How does an antibody grip a helix that offers so little to hold? This site on a bacterial glutathione S-transferase is largely a helical face of alanines, leucines and threonines, with a few polar side chains at its edges. A binder must fit shallow, greasy relief without stranding polar groups.

The target sequence is: MIAPRLEDCVNDLCPITRRPVSPDALTYYKGKVVGFADRQARDTFLAAMLAFETAIQPPPEVRYSMPLKKRQKELEAA

The starting antibody Fv is: VH: EVQLQQSGAELVRPGASVKLSCKASGYTFTSAAMHWVKQTPVHGLEWIGAIVPYFNFAVYNQKFKGKATLTADISSTTAYMELRSLTSEDSAVYFCISYSPSTGIDYWGQGTTLTVSS VL: DIVMTQSPSSLAVSAGEKVTLSCKSSQSLFYSELQRNLLAWYQQKPGLSPTLLIYWASNRYSGVPDRFTGSGSGTDFTLTITSVQAEDLAVYYCKQSGSPFTFGGGTKLEIK

Here is the predicted structure of the unmutated complex.
């Protein structure tokens, strides 16, 4: 993997602090290079990203499958 | 030097609640998530949940929803976990863990032993 | 949840021997957003908290002796200890650090 470069960064301002992005605070996100004002802001984003992924519910189409799958497990556990 | 200092051992009765603390120092408290883990001989290491202090955002293992509540106080750099409606199955060693995805490095507190006994 | 399977569950070896511990995950631990395998190895001595040995599958944490080597990617990971010392008596855990954390069941290493 190539290190992210400031010239590829898609944003001028840090989404956390609204200050200008720094070349020391870049990361990949969804195939794009995104930047932050400092390493602390980048670290905060990455921590929050993983937490949100844990909290995200399945899409509506998968939702009907999950209720049936959960129901099956509850019947099997009883 | 990152340090996570956890509160002391607890001996409590069934049905009570307890609030465990984890005092962090040596890093920017708001830039990492604070995780909590339960260790027992039967179940090994189990993830309880995590809090992102910057956003005051907590996420839980479904097994521990309703049992655990995670909070953080930025001014004192302290994370808390409250366990409610205690039973003997809540007896365990509990660890707080500071984890940053950007470094991949985590730091563990020394552990707090909780004993729930009649 | 990602299931982490460690093997063997225990082993005993003589000092100086090479040991290889296995950790397998039920799905890939490579996270494209981070360009890393989010796999770590820990040593837990009796009565103490786990201590970090290896992060990102193969990066040795500061102060960890060179005899500890992490390798692997995707779903198959290995911790190798090339010359076991008496102080290596511990339980070794692997952990995936995506959300949520999940841990292997541990490998107990004893020194004959």
């Amino acid at each position: 993997m190539i290190a992210p470069r400031l010239e590829d960064c898609v944003n001028d301002l840090c989404p956390i602090t609204r200050r200008p992005v720094s070349p020391d605070a870049l990361t990949y996100y969804k195939g794009k290079v995104v930047g932050f004002a400092d390493r602390q802001a980048r670290d905060t984003f990455l921590a929050a990203m993983l937490a949100f992924e844990t909290a995200i519910q399945p899409p509506p189409e998968v939702r009907y499958s999950m209720p049936l799958k959960k129901r099956q497990k509850e019947l099997e556990a009883a | 030097e990152v340090q996570l200092q956890q509160s002391g051992a607890e001996l409590v009765r069934p049905g009570a609640s307890v609030k465990l603390s984890c005092k962090a120092s040596g890093y920017t408290f708001t830039s990492a998530a604070m995780h909590w883990v339960k260790q027992t001989p039967v179940h090994g290491l189990e993830w309880i949940g995590a809090i992102v202090p910057y956003f005051n955002f907590a996420v839980y293992n479904q097994k521990f929803k309703g049992k655990a509540t995670l909070t953080a106080d930025i001014s004192s750099t302290t994370a808390y976990m409250e366990l409610r409606s205690l039973t003997s199955e809540d007896s365990a060693v509990y660890f707080c863990i500071s984890y940053s995805p950007s470094t991949g490095i985590d730091y563990w507190g020394q552990g707090t032993t909780l004993t729930v006994s009649s | 949840d990602i299931v982490m399977t460690q093997s063997p569950s225990s082993l005993a070896v003589s000092a100086g021997e090479k040991v290889t511990l296995s950790c397998k995950s039920s799905q890939s631990l490579f996270y494209s957003e981070l360009q890393r395998n989010l796999l770590a190895w820990y040593q837990q001595k009796p009565g103490l908290s786990p201590t970090l040995l290896i992060y990102w599958a193969s990066n040795r944490y500061s102060g960890v002796p060179d005899r500890f080597t992490g390798s692997g990617s995707g779903t198959d990971f290995t911790l190798t200890i090339t010359s076991v010392q008496a102080e290596d008596l511990a339980v070794y855990y692997c952990k995936q650090s995506g959300s949520p954390f999940t841990f292997g069941g541990g490998t107990k290493l004893e020194i004959k």

All structures and effects here come from a predictive model and may not match real binding. Numbering runs sequentially along each chain. Antibody residues are marked heavy or light, and the others belong to the target. Each mutant is compared with the parent, the best design so far.

What happens with heavy V59L + light P100V? Predicted affinity is much lower. In the parent, heavy Val59 in CDR-H2 rests on Ala51 and Thr54, while light Pro100 in CDR-L3 grazes Thr54. The mutant has no reliable pose, so crowding near Thr54 is only a guess.

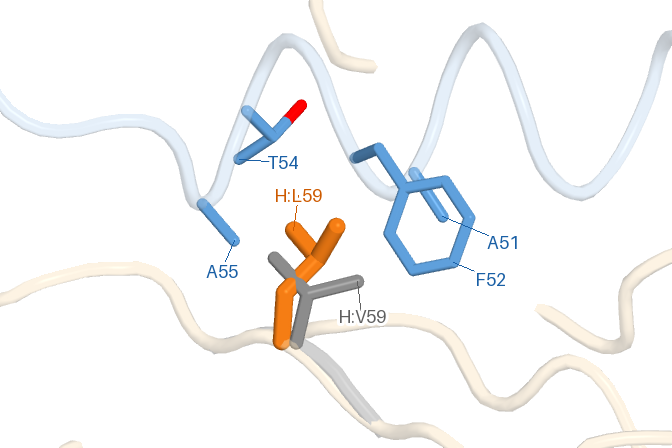
Heavy V59L, overlaid on the parent's pose near Ala51, Phe52, Thr54 and Ala55, with the old side chain gray, the new one orange and the target blue. The close-ups each come from a single predicted structure, whose polar contacts are dashed; some don't hold up in repeat predictions, and the text doesn't count them.

What about heavy A33S + light P100G? The pair is predicted to strengthen binding and becomes the parent. Heavy position 33 in CDR-H1 only brushes Ala47 either way, but light Gly100 makes a backbone hydrogen bond to Thr54, plausibly because glycine frees a backbone that proline constrains. Light Glu33 gains a backbone bond to Thr27, and light Ser99 loses its bond to the Leu50 backbone. Neither mutation can be credited alone.

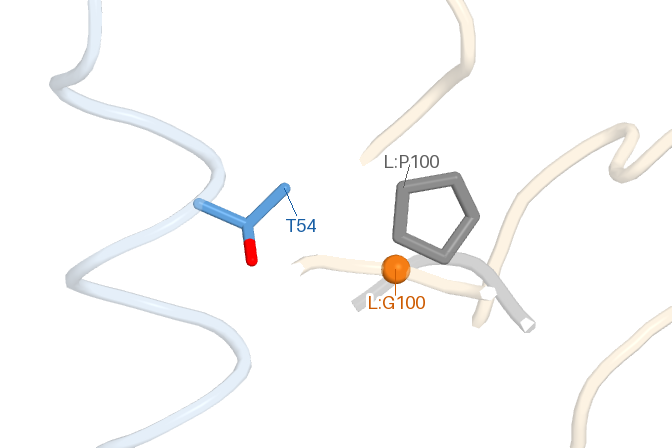
Light P100G beside Thr54.

How does heavy F57L fare? It is less likely to bind, by the model. The CDR-H2 phenylalanine covers Ala51, Phe52 and Ala55, whereas leucine reaches only Ala48. Heavy Val52 picks up Ala47, but heavy Val59 leaves Thr54 and light Tyr31 leaves Leu50. A broad ring seems to suit this shallow patch.

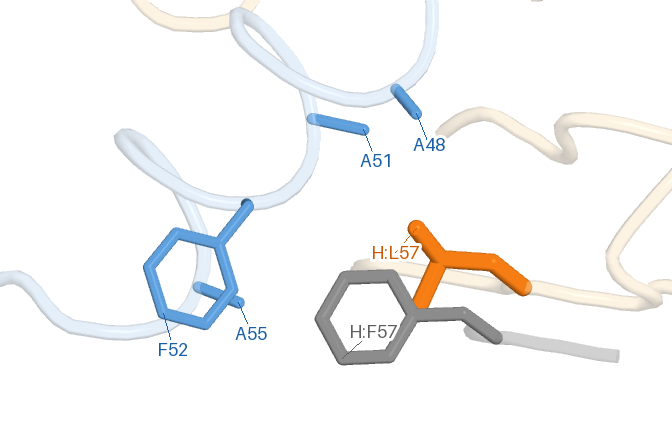
Heavy F57L with Ala48, Ala51, Phe52 and Ala55.

What does heavy A32I do in CDR-H1? Predicted affinity is lower. Alanine skims Ala47, yet the larger isoleucine finds no lasting contact. Heavy Thr30 loses its backbone hydrogen bond to Thr44, and heavy Val52 comes off Ala48, suggesting that the branched side chain disturbs its neighbors.

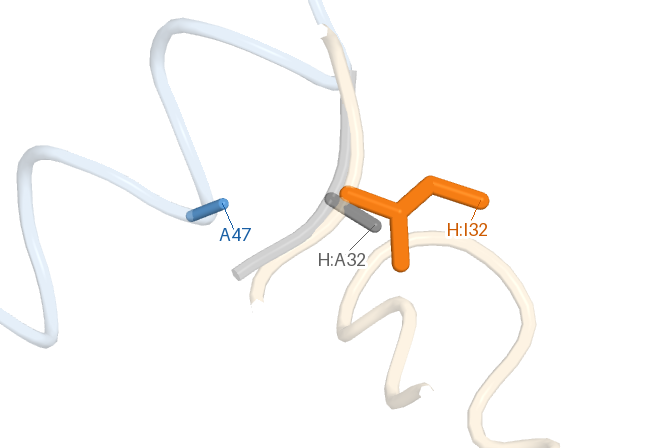
Heavy A32I near Ala47.

And heavy A32N + light E33R? These mutations are predicted to weaken binding. The pose changes, with heavy Asn32 grazing Ala51 instead of Ala47. In CDR-L1, light Glu33 bonds to Thr27 and lies against Met49, while the arginine forms a salt bridge with Glu53. An attractive charge pair need not improve the whole interface.

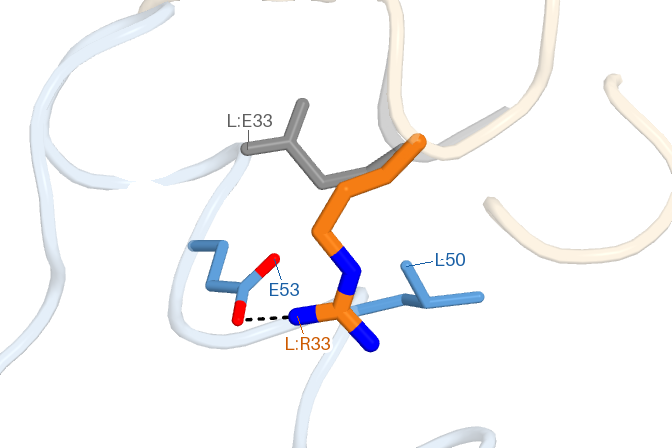
Light E33R with Leu50 and Glu53, the parent overlaid on the mutant's pose.

Where does heavy T28Y leave us? Predicted affinity is about the same, and the parent stays. This CDR-H1 threonine both touches and hydrogen-bonds to Gln40, while tyrosine only touches it. Heavy Ser31 also loses Gln40, light Tyr31 loses Leu50, and light Glu33 loses its Thr27 bond. The contacts do not explain why this costs so little.

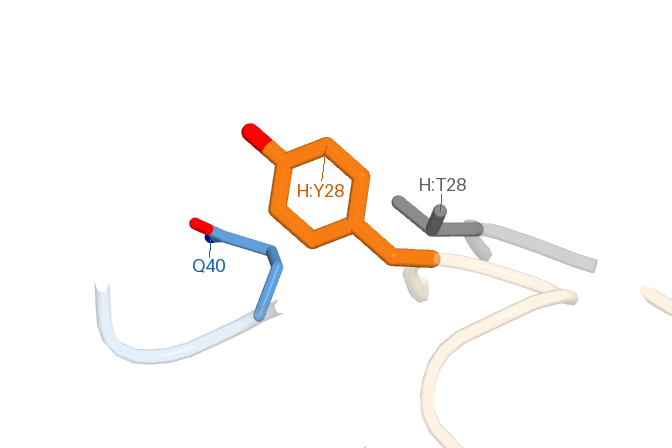
Heavy T28Y beside Gln40.

What follows from light Y31F + G100P? The model finds this mutant less likely to bind. Light Tyr31 in CDR-L1 leans on Leu50, but phenylalanine keeps no steady contact. Restoring proline removes the backbone bond from light position 100 to Thr54, although light Ser99 now touches that residue and bonds to its backbone. Either mutation could be responsible.

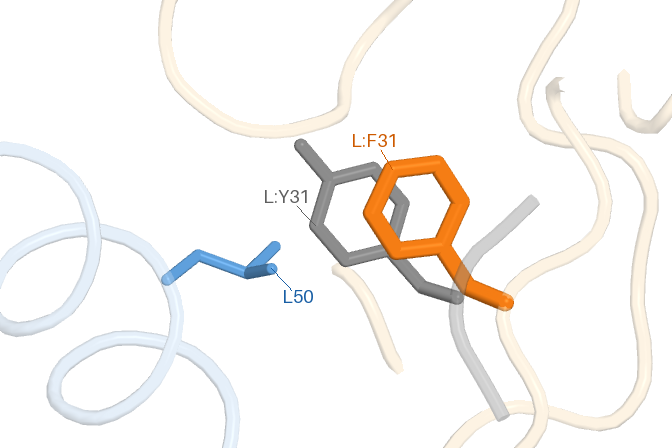
Light Y31F near Leu50.

How about heavy F57V + light Q35S? The pair is predicted to weaken binding greatly, and no dependable pose emerges. The mutations shorten both the ring covering Ala51, Phe52 and Ala55 and a CDR-L1 glutamine touching Met1. The earlier leucine result casts suspicion on losing the ring, without clearing the serine.

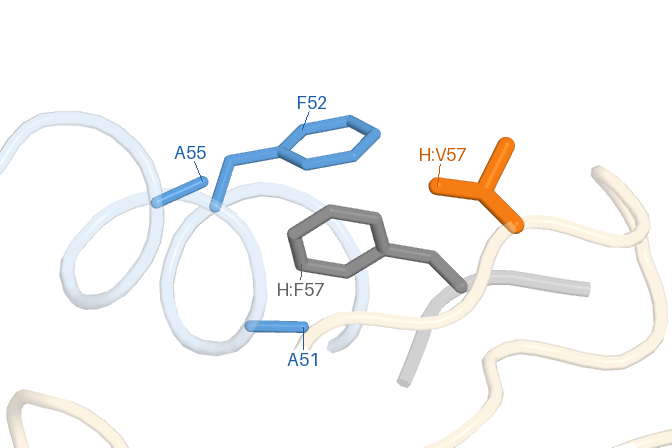
Heavy F57V with Ala51, Phe52 and Ala55.

What is the effect of heavy S102K in CDR-H3? Predicted affinity is far lower. Serine hydrogen-bonds to Asp43, so lysine might seem a natural partner, but the model cannot place this mutant confidently. The long, charged side chain may lack room, or be repelled by nearby Arg39 and Arg42.

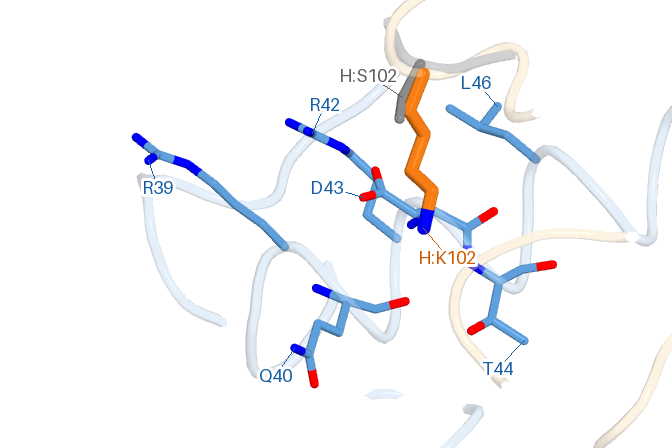
Heavy S102K, overlaid on the parent's pose among Arg39, Gln40, Arg42, Asp43, Thr44 and Leu46.

What comes of light L34H? It is much less likely to bind, by the model. The CDR-L1 leucine meets Leu46, hydrocarbon against hydrocarbon, and with histidine there is no trustworthy pose. A rigid, polar ring is probably a poor match for that surface.

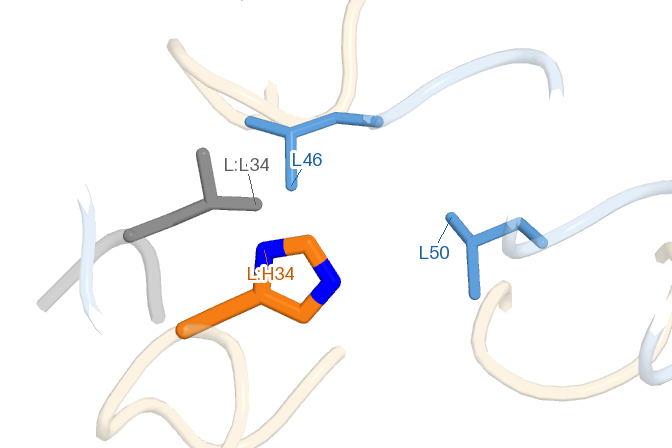
Light L34H near Leu46 and Leu50.

What if the mutation is heavy A32P? Predicted binding is essentially unchanged, so it is not kept. Proline brushes Ala47 as alanine does, while heavy Thr30 loses its Thr44 bond and heavy Ser31 loses Gln40. That bond is therefore unlikely to explain isoleucine's penalty by itself, and compactness may matter more here.

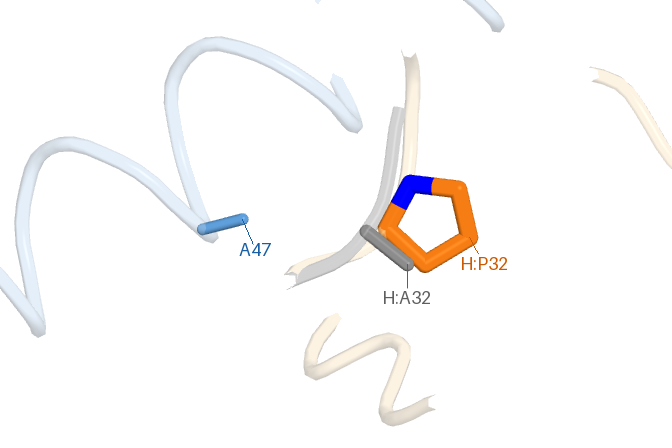
Heavy A32P near Ala47.

How do heavy S102A + light S99I perform? Predicted affinity is higher, and this mutant becomes the parent. Heavy Ala102 sits against Asp43 without the serine's hydrogen bond. In CDR-L3, light Ile99 trades a bond to Gln57 for packing against Thr54 and Gln57. Light Tyr31 loses Leu50, and light Glu33 its Thr27 bond. Exposed hydrogen bonds compete with water, so a close nonpolar fit may be worth more, though the two effects cannot be separated.

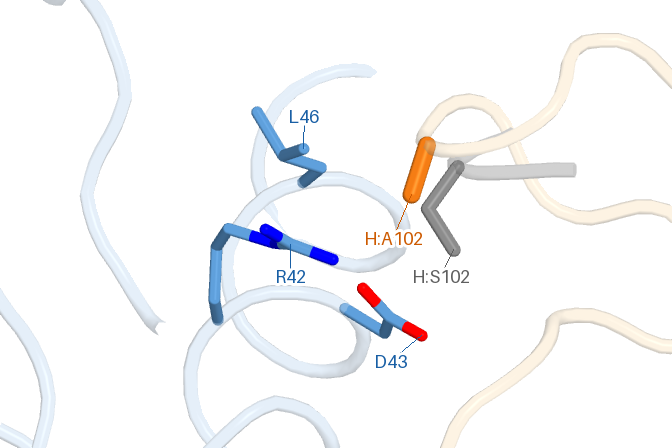
Heavy S102A with Arg42, Asp43 and Leu46.

What does light Y31L bring? It is predicted to strengthen binding and is carried forward. The tyrosine has no steady contact in this parent, whereas leucine settles on Leu50, and light Glu33 gains contact with Tyr28. An aliphatic side chain apparently fits here more readily than an aromatic ring.

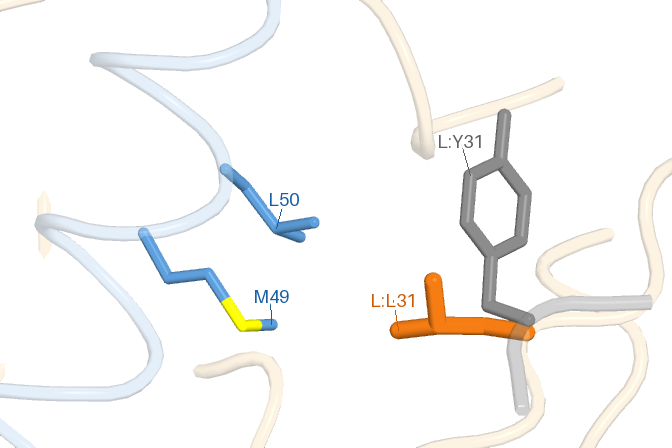
Light Y31L with Met49 and Leu50.

What happens with heavy F57L + light G100S? Predicted affinity is much lower. Heavy Leu57 keeps Ala51 but gives up Phe52, and light Ser100 merely grazes Thr54, losing glycine's backbone bond. Heavy Val52 gains Ala47 and light Ile99 gains a backbone bond to Thr54, without compensating. Heavy F57L alone is already unfavorable in an earlier parent, and the serine may add to the cost.

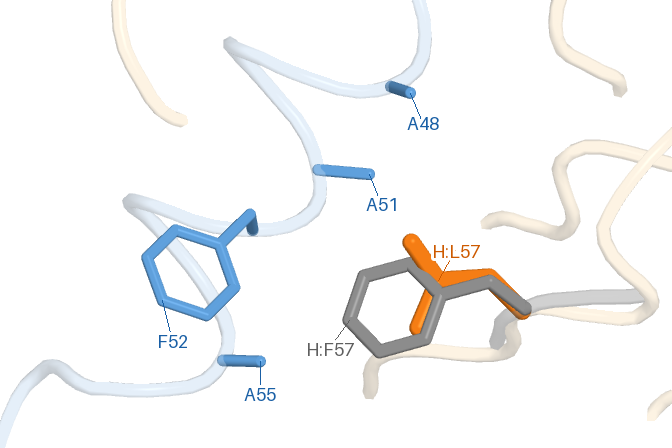
Heavy F57L with Ala48, Ala51, Phe52 and Ala55.

And heavy F55W + P101I? By the model, this mutant is far less likely to bind. In CDR-H2, tryptophan keeps Ile16 and Ala48 but swaps packing on Thr44 for a bond to its backbone. In CDR-H3, isoleucine keeps Leu46 and Leu50 but loses Ala47, which heavy Val52 now touches. Heavy Thr30 bonds to Gln40 instead of Thr44, and heavy Thr28 and Ser31 stop packing on Gln40. Extra bulk at either position may unseat the loops.

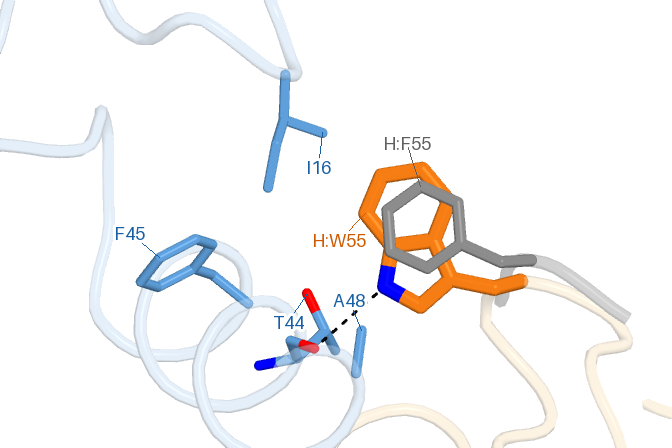
Heavy F55W with Ile16, Thr44, Phe45 and Ala48.

The best design carries heavy A33S + S102A and light Y31L + S99I + P100G. Its predicted affinity is far higher than that of the start, and its interface is modelled with confidence.

Its sequence is: VH: EVQLQQSGAELVRPGASVKLSCKASGYTFTSASMHWVKQTPVHGLEWIGAIVPYFNFAVYNQKFKGKATLTADISSTTAYMELRSLTSEDSAVYFCISYSPATGIDYWGQGTTLTVSS VL: DIVMTQSPSSLAVSAGEKVTLSCKSSQSLFLSELQRNLLAWYQQKPGLSPTLLIYWASNRYSGVPDRFTGSGSGTDFTLTITSVQAEDLAVYYCKQSGIGFTFGGGTKLEIK

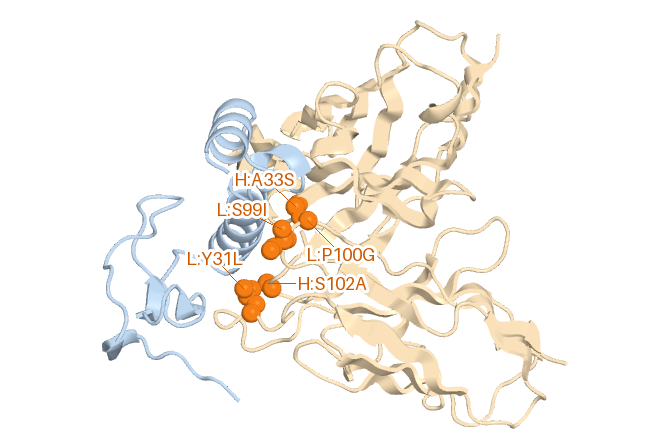
The final complex, target pale blue and antibody pale orange, with side chains that differ from the start as orange spheres.

So what does this target want? The predictions favor a closely fitted, mostly nonpolar cover for its helix. Heavy Tyr54 and Phe55 lie over Ile16 and Thr44, heavy Phe57 supplies a broad ring for Ala51 and Phe52, and heavy Val59 and Pro101 fill in along the helix. Leucines at light 31 and 34 suit Leu50 and Leu46. Around Thr54, the favored design has isoleucine at light 99 and glycine at light 100, though both arrive with other mutations.

The predictions also favor compact residues at heavy 32 and 102. They argue against shrinking heavy Phe57, putting histidine at light 34 or enlarging heavy 55 and 101 together, and against adding a long, charged side chain merely because an opposite charge lies nearby.